# Covering a Mixed Surface: Minibinder Design Against a DUF2255 Family Protein

The target is a DUF2255 family protein from Actinomycetes, and the site considered here poses a mixed chemical problem. Aromatic rings and aliphatic side chains offer greasy surface, but serine, acidic and basic groups sit among them. A binder must cover the first kind of surface without leaving the second kind poorly matched. No one has measured any of this binding: the structures and the outcomes alike are computed predictions.

Target sequence: MTDWNEADLNRIGAAEELDLESERGDGTLRAPVTMWVVRAGDRLYVRSVKGTDGPWYRGTRSRHQGRVRAGGVRADVTFHDAAPNEYADVDAAYRTKYGRYPSIVEHVLTEQARASTLRLEPR

Starting binder sequence: MKKLSKEEYEETSEIIKEIYKYILKHDEDDIEEVEKYFDKELKNLSEEQKEVIRIFIKFVALN

Computed backbone of the complex, before any changes:
């Protein structure tokens, strides 16, 4: 039962970029990978432009846990696969936040990218 | 986008597609090597176009 507090939602959701470190099988952290992050409602999400074949996405499969840093916030997280019924709200969040880069945004809105949608849960 | 004309946007989008193909085909993850390989395509672009392309490379090359 761990929800983001409002301050962290605001700071992470407004941050241009997020650093993600997934845990290896032994619990050590992989090197950080920089990516976009979006807020939809009270939830935070990331996607891989390479979809589920993306190296960082595959890294999350080991333990489904790691650490994120964005907007001056550092948090340990659990990575949850988003349900397909969440994809449209996440798409809209990307269009709103990053719409000034339409030629980039289109690459996170593909079915391939959608399949990699992870919800970040603080732990 | 506010900064790019329609022609600049279309040109930028086509270059991004080629960069993405290159990165996937060659498993390239060095931002400077990608920019070096595409120097001819990038050389005469506006600074605004180059910035968009660098943002794309960063997210794809590091992912």
């Amino acid at each position: 039962m761990t929800d983001w507090n409002e301050a962290d939602l605001n700071r992470i959701g407004a941050a241009e970029e997020l650093d993600l470190e997934s845990e290896r099988g032994d619990g050590t952290l992989r090197a950080p990978v920089t990516m976009w992050v979006v807020r939809a409602g009270d939830r935070l999400y990331v996607r891989s432009v390479k979809g589920t074949d993306g190296p960082w996405y595959r890294g999350t499969r080991s333990r489904h846990q790691g650490r994120v840093r964005a907007g001056g916030v550092r948090a340990d997280v659990t990575f949850h696969d988003a349900a397909p019924n969440e994809y449209a709200d996440v798409d809209a969040a990307y269009r709103t936040k990053y719409g000034r880069y339409p030629s980039i945004v289109e690459h996170v809105l593909t079915e391939q990218a959608r399949a990699s949608t992870l919800r970040l849960e603080p732990r | 986008m506010k900064k790019l004309s329609k022609e600049e946007y279309e040109e930028t989008s086509e270059i991004i597609k080629e960069i993405y193909k290159y990165i996937l085909k060659h498993d390239e993850d060095d931002i400077e090597e990608v920019e070096k390989y595409f120097d001819k395509e990038l050389k005469n672009l506006s600074e605004e176009q180059k910035e968009v392309i660098r943002i794309f490379i960063k997210f794809v090359a590091l992912n």

The binder is a minibinder of 63 residues. In the starting model, its helices 1 and 3 supply most of the contacts. From helix 3, Val52, Ile55 and Phe56 pack around the target's Ile104, the first two also touching Tyr101 and the third His107. Nearby, Phe59 covers the target's Met35 and Trp36, while Lys58 forms a salt bridge with the target's Glu17. From helix 1, Tyr9 and Ile16 meet the target's Ser103, and Tyr20 hydrogen-bonds to the backbone of Val49. Each candidate below is compared with the best design so far, the baseline.

## Lys2 to Ser, Lys3 to Leu, Leu62 to Gln

Against the baseline, the Lys2 to Ser, Lys3 to Leu and Leu62 to Gln candidate is predicted to win on affinity, and it becomes the new baseline. Both lysines sit in the binder's N-terminal loop without a steady partner. In their place, Ser2 packs against the target's Pro102 and Leu3 against its Tyr101. Residue 62, near the other end of the chain, stays at the fringe of the target's Val33 either way. An aliphatic side chain probably suits the tyrosine ring better than a loose charge, but the three mutations are not separated.

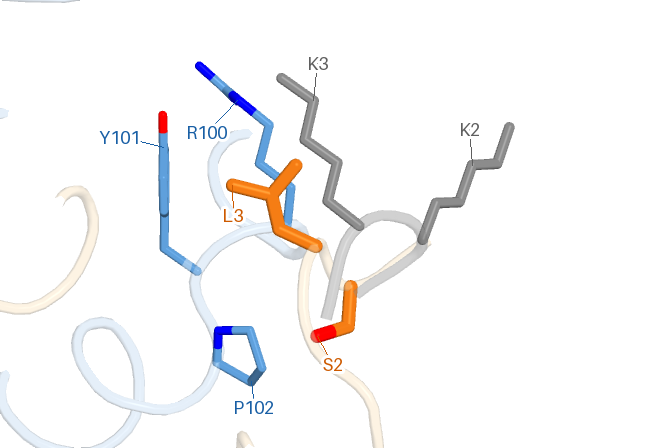
Lys3 to Leu and Lys2 to Ser are shown near target residues Arg100, Tyr101 and Pro102, with old side chains gray, new ones orange and the target's residues blue. Each close-up shows one of several predicted models, with close polar atoms joined by dashes; the text counts only contacts that most of the models share.

## Tyr9 to Glu

As a variant of the baseline, Tyr9 to Glu is predicted to be a stronger binder of the target, and it is carried forward. Tyr9, on helix 1, packs on the target's Pro102 and Ser103. Glu9 keeps the proline contact and adds hydrogen bonds to Ser103, from its side chain and from its own backbone. Around it, the binder's Ser13 switches its hydrogen bond from the target's Ser103 to Glu106, and Leu3 loses its packing on Tyr101. The likely gain is polarity: a carboxylate can hydrogen-bond to a serine that the tyrosine only packed against.

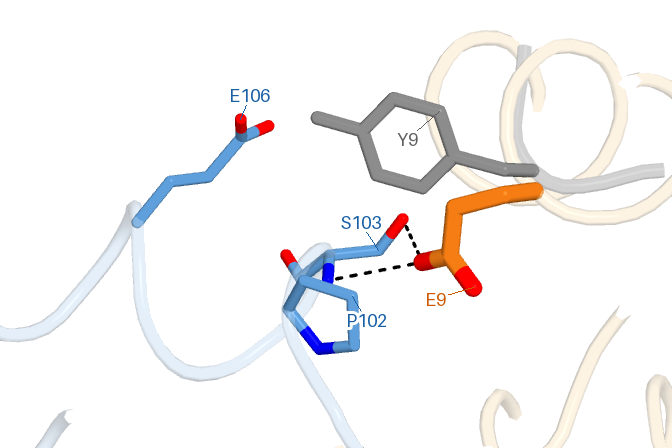
Tyr9 to Glu is shown with target residues Pro102, Ser103 and Glu106.

## Ser13 to Lys, Ile55 to Arg, Val60 to Leu

The Ser13 to Lys, Ile55 to Arg and Val60 to Leu candidate shows far poorer predicted binding, so the baseline stays. On helix 1, Lys13 replaces a hydrogen bond to the target's Glu106 with a salt bridge. On helix 3, Arg55 still packs on the target's Tyr101 and Ile104 and pairs with Glu16 and Glu17, while Leu60 keeps Val49 and adds packing on Lys50. Elsewhere, Lys58 loses its salt bridge with Glu17, and Leu3 its backbone hydrogen bond with Arg100. The new charge pairs evidently do not make up for the whole change, but the culprit among the three mutations cannot be named.

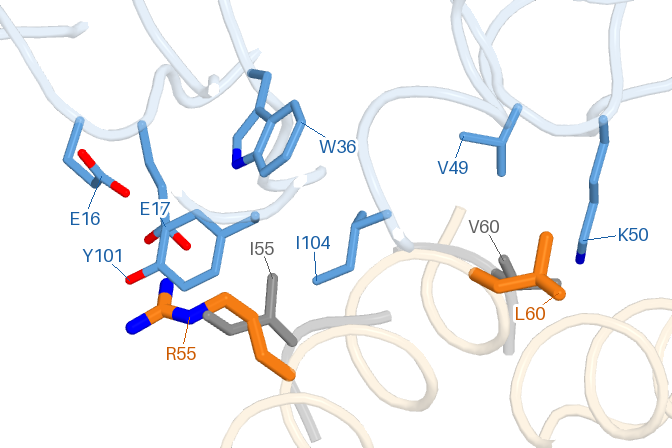
Ile55 to Arg and Val60 to Leu are shown with target residues Glu16, Glu17, Trp36, Val49, Lys50, Tyr101 and Ile104.

## Ser2 to Leu, Leu3 to Lys, Lys58 to Gln

Against the baseline, the Ser2 to Leu, Leu3 to Lys and Lys58 to Gln candidate is predicted to lose on affinity by a wide margin, and it is dropped. In the N-terminal loop, Leu2 moves from the target's Pro102 to its Tyr101. Lys3 gives up both the backbone hydrogen bond and the packing that Leu3 had with the target's Arg100. On helix 3, Gln58 has no charge to pair with the target's Glu17 and makes no steady contact. These losses arrive together, so their separate costs remain unknown.

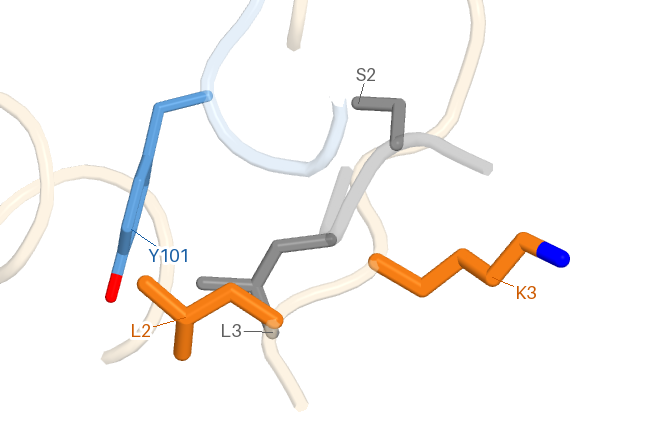
Ser2 to Leu and Leu3 to Lys are shown near target Tyr101, with the old binder laid onto the new pose.

## Phe56 to Val

As a variant of the baseline, Phe56 to Val is predicted to be a far weaker binder of the target, and the baseline stands. Phe56 sits on helix 3, where its ring packs on the target's Ile104 and His107. Val56 still reaches Ile104 but not His107. The binder's Tyr20 picks up packing on that histidine, while Glu9 loses its hydrogen bond to the backbone of Ser103. The smaller side chain, with no aromatic ring, probably leaves this part of the interface underfilled.

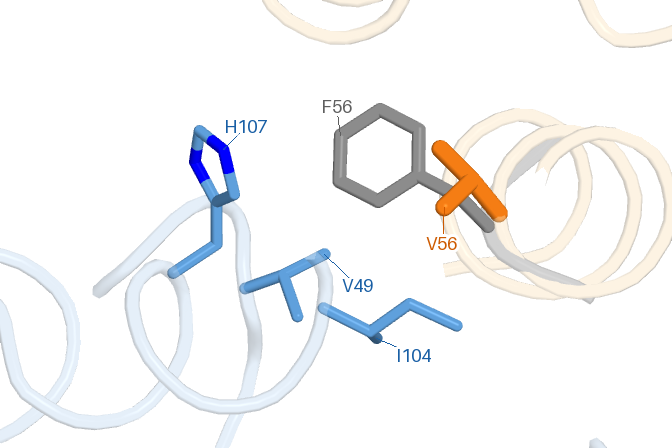
Phe56 to Val is shown with target residues Val49, Ile104 and His107.

## Val52 to Tyr

The Val52 to Tyr candidate shows essentially unchanged predicted binding, and the baseline is kept. Val52, on helix 3, packs on the target's Tyr101 and Ile104. Tyr52 holds both, extends to Ser103 and hydrogen-bonds to that residue's backbone. Meanwhile, on helix 1, Glu9 loses its backbone hydrogen bond to Ser103, Ser13 its bond to Glu106, and Ile16 its packing on Ser103. Gains and losses plausibly cancel.

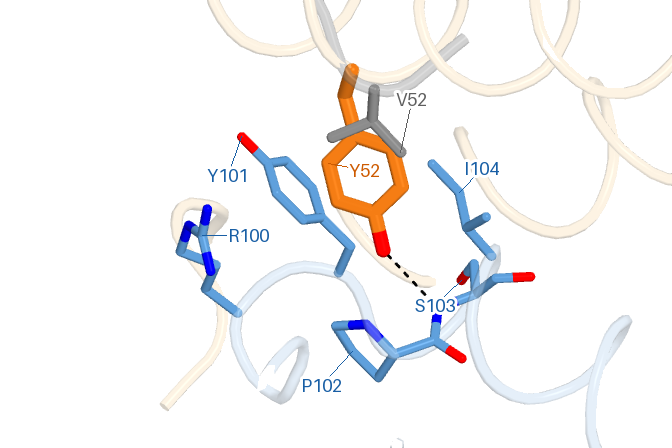
Val52 to Tyr is shown with target residues Arg100, Tyr101, Pro102, Ser103 and Ile104.

## Glu51 to Asp

Against the baseline, the Glu51 to Asp candidate is predicted to tie on affinity, and it is not carried forward. Glu51, on helix 3, hydrogen-bonds to the target's Tyr101. Asp51 keeps the negative charge, but its side chain is shorter and makes no steady contact. That hydrogen bond therefore seems to contribute little to the predicted affinity.

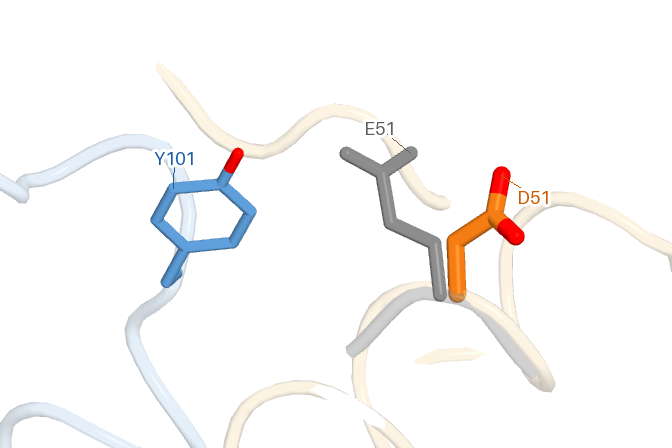
Glu51 to Asp is shown beside target Tyr101.

## Met1 to Leu, Ser13 to Asn, Val52 to Ile

As a variant of the baseline, the combination of Met1 to Leu, Ser13 to Asn and Val52 to Ile is predicted to be a far weaker binder of the target, and the baseline remains. Residue 1 grazes the target's Gly99 and Arg100 before and after, and Ile52 keeps Val52's packing on Tyr101 and Ile104. Asn13, however, loses the hydrogen bond from Ser13 to the target's Glu106. Leu3 and Glu9 also lose backbone hydrogen bonds, to Arg100 and Ser103 respectively. The contacts suggest a loosened polar network, without showing which mutation is responsible.

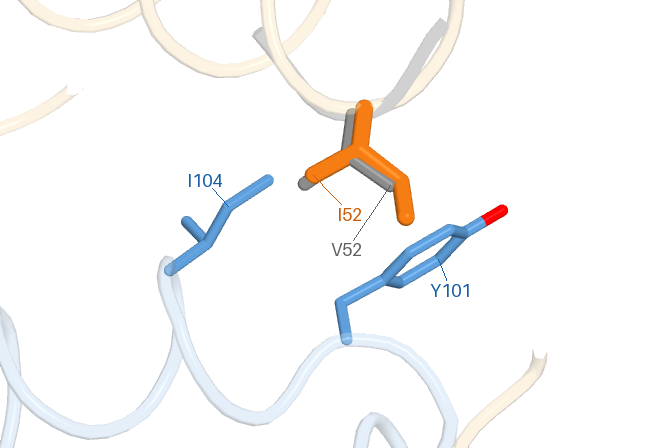
Val52 to Ile is shown with target residues Tyr101 and Ile104.

## Phe59 to Leu

The Phe59 to Leu candidate shows better predicted binding and becomes the new baseline. Residue 59 lies on helix 3 and packs on the target's Met35 and Trp36 with either side chain. The one listed gain is next door, where the binder's Lys58 now packs on the target's Thr34. Leucine is smaller than phenylalanine yet still greasy, which may suit this patch, but the contacts alone hardly explain the improvement.

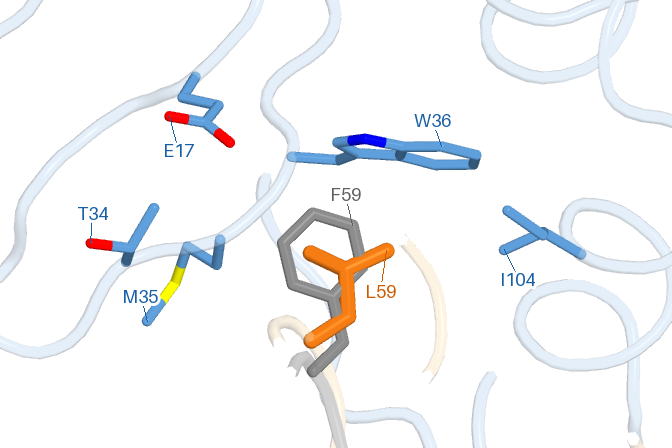
Phe59 to Leu is shown with target residues Glu17, Thr34, Met35, Trp36 and Ile104.

## Asn44 to Gly

Against the baseline, the Asn44 to Gly candidate is predicted to tie on affinity, and the baseline stays. Residue 44 is in a binder loop and makes no steady contact with the target as asparagine or as glycine. With no partner to lose, a neutral result is unsurprising.

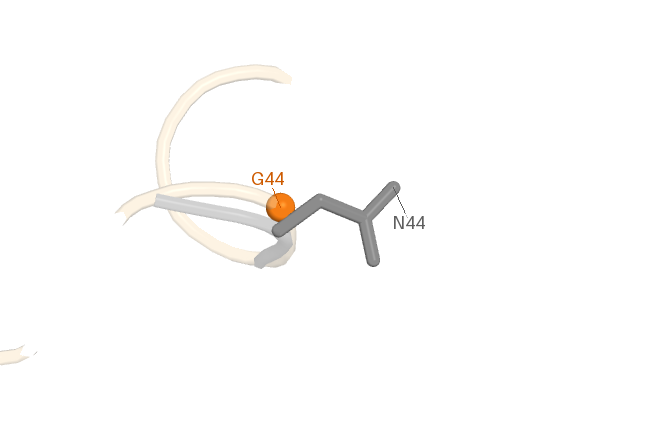
Asn44 to Gly is shown in its loop, with no target residue close enough to be drawn.

## Glu14 to Lys

As a variant of the baseline, Glu14 to Lys is predicted to be an equally effective binder of the target, and it is not adopted. Residue 14 belongs to helix 1 but has no steady target contact before or after. Even a full reversal of charge appears to matter little here, probably because no target group is near enough to respond strongly.

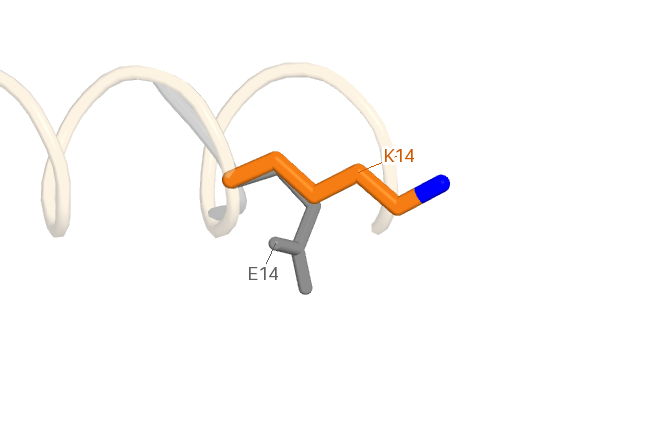
Glu14 to Lys is shown on helix 1, with no target residue close enough to be drawn.

## Glu51 to His

The Glu51 to His candidate shows unchanged predicted binding, and the baseline is retained. In the current baseline, Glu51 no longer holds a steady contact with the target. His51, in the same place on helix 3, only grazes Tyr101. Like the aspartate tried earlier, it suggests that this position is permissive.

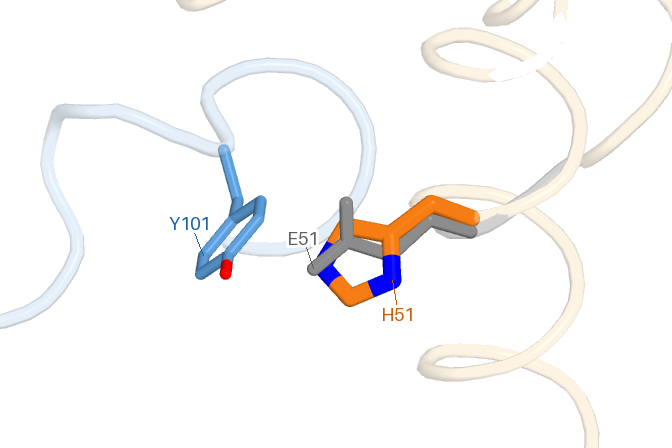
Glu51 to His is shown beside target Tyr101.

## Ile16 to Leu

Against the baseline, the Ile16 to Leu candidate is predicted to tie on affinity, and it is set aside. Ile16, on helix 1, packs on the target's Ser103 and His107. Leu16 keeps Ser103 but trades the histidine for Ile104, and the binder's Tyr20 loses its hydrogen bond to the backbone of Val49. One aliphatic side chain seems to stand in for the other, with contacts rearranged around it.

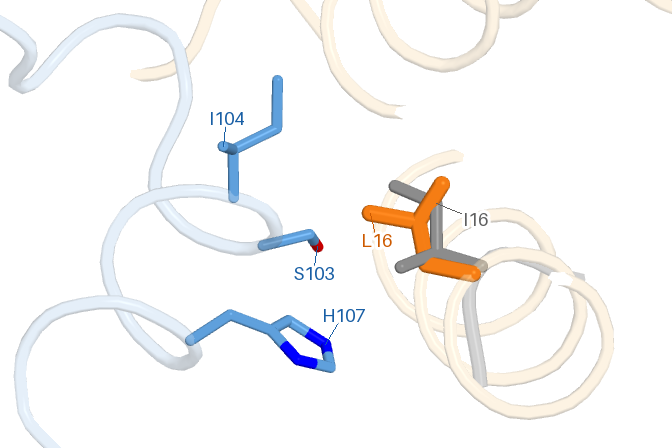
Ile16 to Leu is shown with target residues Ser103, Ile104 and His107.

## Ile16 to Glu

As a variant of the baseline, Ile16 to Glu is predicted to be an equally effective binder of the target, and the baseline stands. Glu16 packs on the target's Ser103 and hydrogen-bonds to it, but gives up His107. At the same time, the binder's Glu9 loses its own hydrogen bonds to Ser103. The new polar contact may simply replace the old ones.

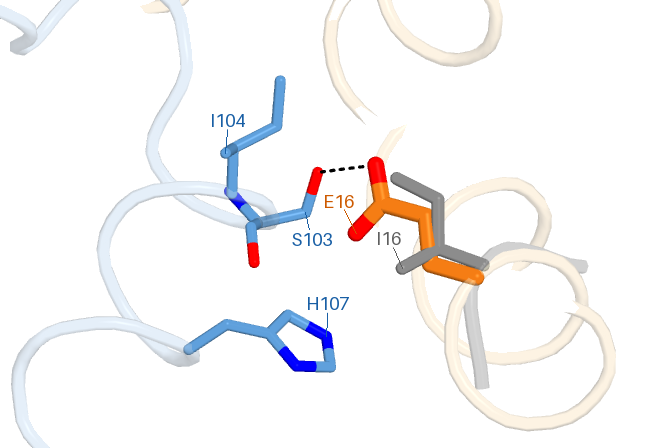
Ile16 to Glu is shown with target residues Ser103, Ile104 and His107.

## Phe56 to Leu

The Phe56 to Leu candidate shows far poorer predicted binding, and the baseline is unchanged. Leu56 packs on the target's Ile104 but, like valine before it, misses His107. Tyr20 also loses its packing on Val49, while Asn63 gains hydrogen bonds to the target's Ser48 and Trp56. Leucine is greasy and larger than valine, so the shared failing is probably the missing aromatic ring.

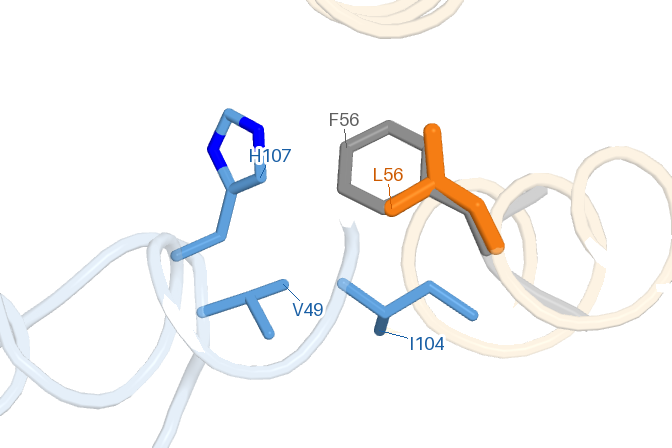
Phe56 to Leu is shown with target residues Val49, Ile104 and His107.

## Lys58 to Glu

Against the baseline, the Lys58 to Glu candidate is predicted to tie on affinity, and it is not carried forward. Lys58, on helix 3, forms a salt bridge with the target's Glu17 and packs on Thr34. Glu58 loses both and places like charge close to Glu17. A penalty would be the natural expectation, and the contacts do not explain its absence.

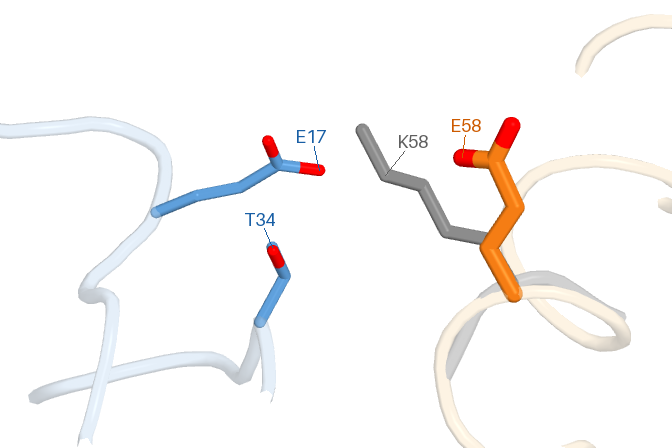
Lys58 to Glu is shown with target residues Glu17 and Thr34.

## Ile55 to Ala, Lys58 to Ala, Asn63 to Val

As a variant of the baseline, the combination of Ile55 to Ala, Lys58 to Ala and Asn63 to Val is predicted to be a far weaker binder of the target, and the baseline stays. Ile55 packs on the target's Trp36, Tyr101 and Ile104, whereas Ala55 only grazes Ile104. Ala58 makes no steady contact. In the C-terminal loop, Val63 keeps Val33 but loses packing on Trp56 and hydrogen bonds to Thr34 and Trp56. Lost greasy surface and lost polar contacts may both contribute, in unknown shares.

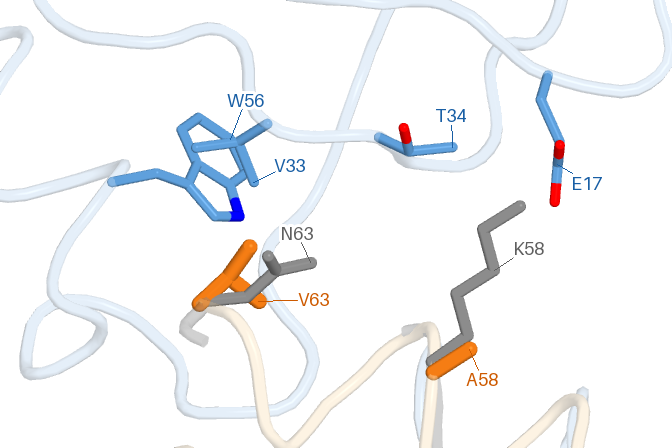
Asn63 to Val and Lys58 to Ala are shown with target residues Glu17, Val33, Thr34 and Trp56.

## Leu3 to Lys

The Leu3 to Lys candidate shows unchanged predicted binding, and the baseline is kept. Leu3 shares a backbone hydrogen bond with the target's Arg100 and packs on Tyr101; Lys3 does neither steadily. The same mutation appeared earlier in a much weaker trio, but alone, in the present baseline, it is tolerated. These N-terminal contacts therefore look helpful at most, not essential.

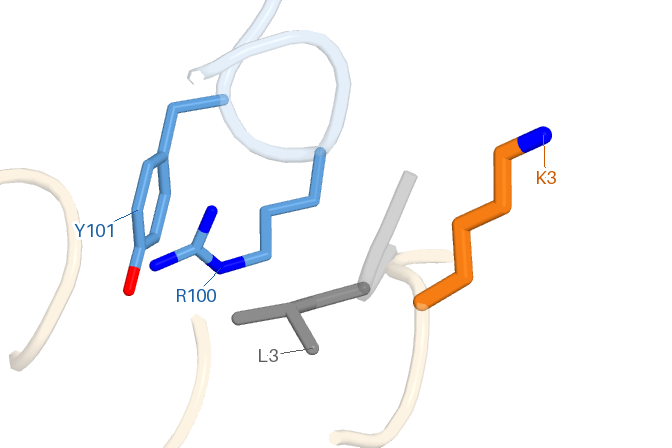
Leu3 to Lys is shown with target residues Arg100 and Tyr101.

## Ile55 to Leu

Against the baseline, the Ile55 to Leu candidate is predicted to tie on affinity, so the baseline stands. Leu55 retains packing on the target's Tyr101 and Ile104 and loses only Trp36. The two side chains are the same size and equally greasy, which probably accounts for the tie.

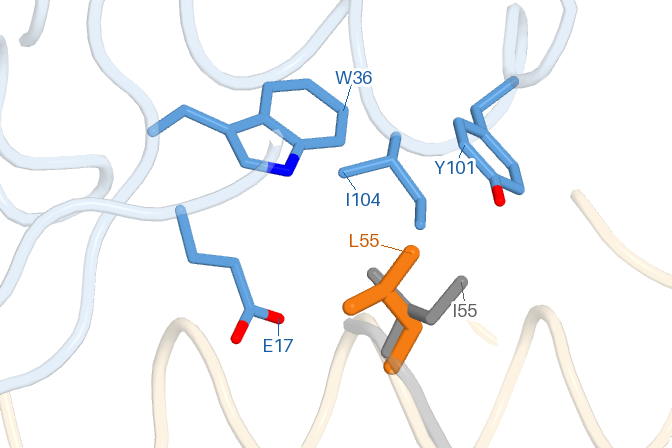
Ile55 to Leu is shown with target residues Glu17, Trp36, Tyr101 and Ile104.

## The Best Design

The best design overall is the baseline established by Phe59 to Leu. It also carries Lys2 to Ser, Lys3 to Leu, Tyr9 to Glu and Leu62 to Gln, and it is predicted to bind far better than the starting design.

Final binder sequence: MSLLSKEEEEETSEIIKEIYKYILKHDEDDIEEVEKYFDKELKNLSEEQKEVIRIFIKLVAQN

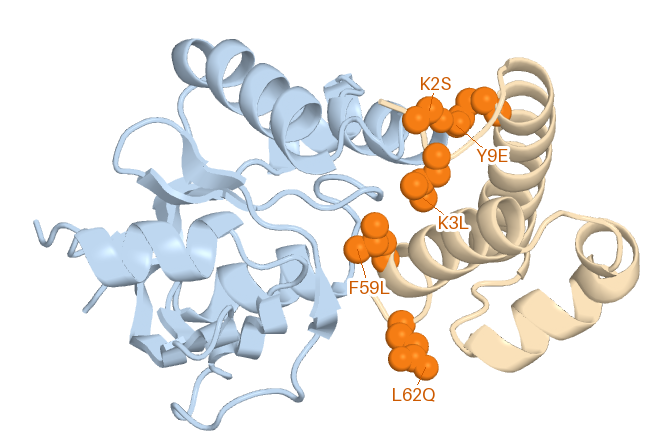
The whole final complex is shown with the target pale blue, the binder pale orange, and the side chains that differ from the start as orange spheres.

## What This Target Wants from a Binder

The predictions favor a greasy helix 3 with one firm aromatic requirement. Position 56 calls for phenylalanine against the target's Ile104 and His107; valine and leucine both cost heavily. Position 59 prefers leucine to phenylalanine over Met35 and Trp36. Position 55 accepts isoleucine or leucine beside Tyr101 and Ile104. Arginine and alanine there are best avoided, though each was tried only within a losing group. At position 52, valine and tyrosine serve equally well.

On helix 1, the predictions favor a polar, acidic side chain at position 9, where glutamate can hydrogen-bond to the target's Ser103. Serine is the cautious choice at position 13, facing Glu106, since lysine and asparagine appear only in losing combinations. Position 16 is tolerant, accepting isoleucine, leucine or glutamate.

Other contacts matter less than they look. Lysine at 58 pairs sensibly with the target's Glu17, yet glutamate ties with it. Leucine at 3 can revert to lysine without predicted loss, and positions 14, 44 and 51 tolerate the changes tried. Asparagine at 63 is worth keeping for its contacts with Val33, Thr34 and Trp56, although its own contribution is not isolated. Above all, the predictions advise against trimming the greasy core of helix 3 in the hope that new charge pairs at its edge will compensate.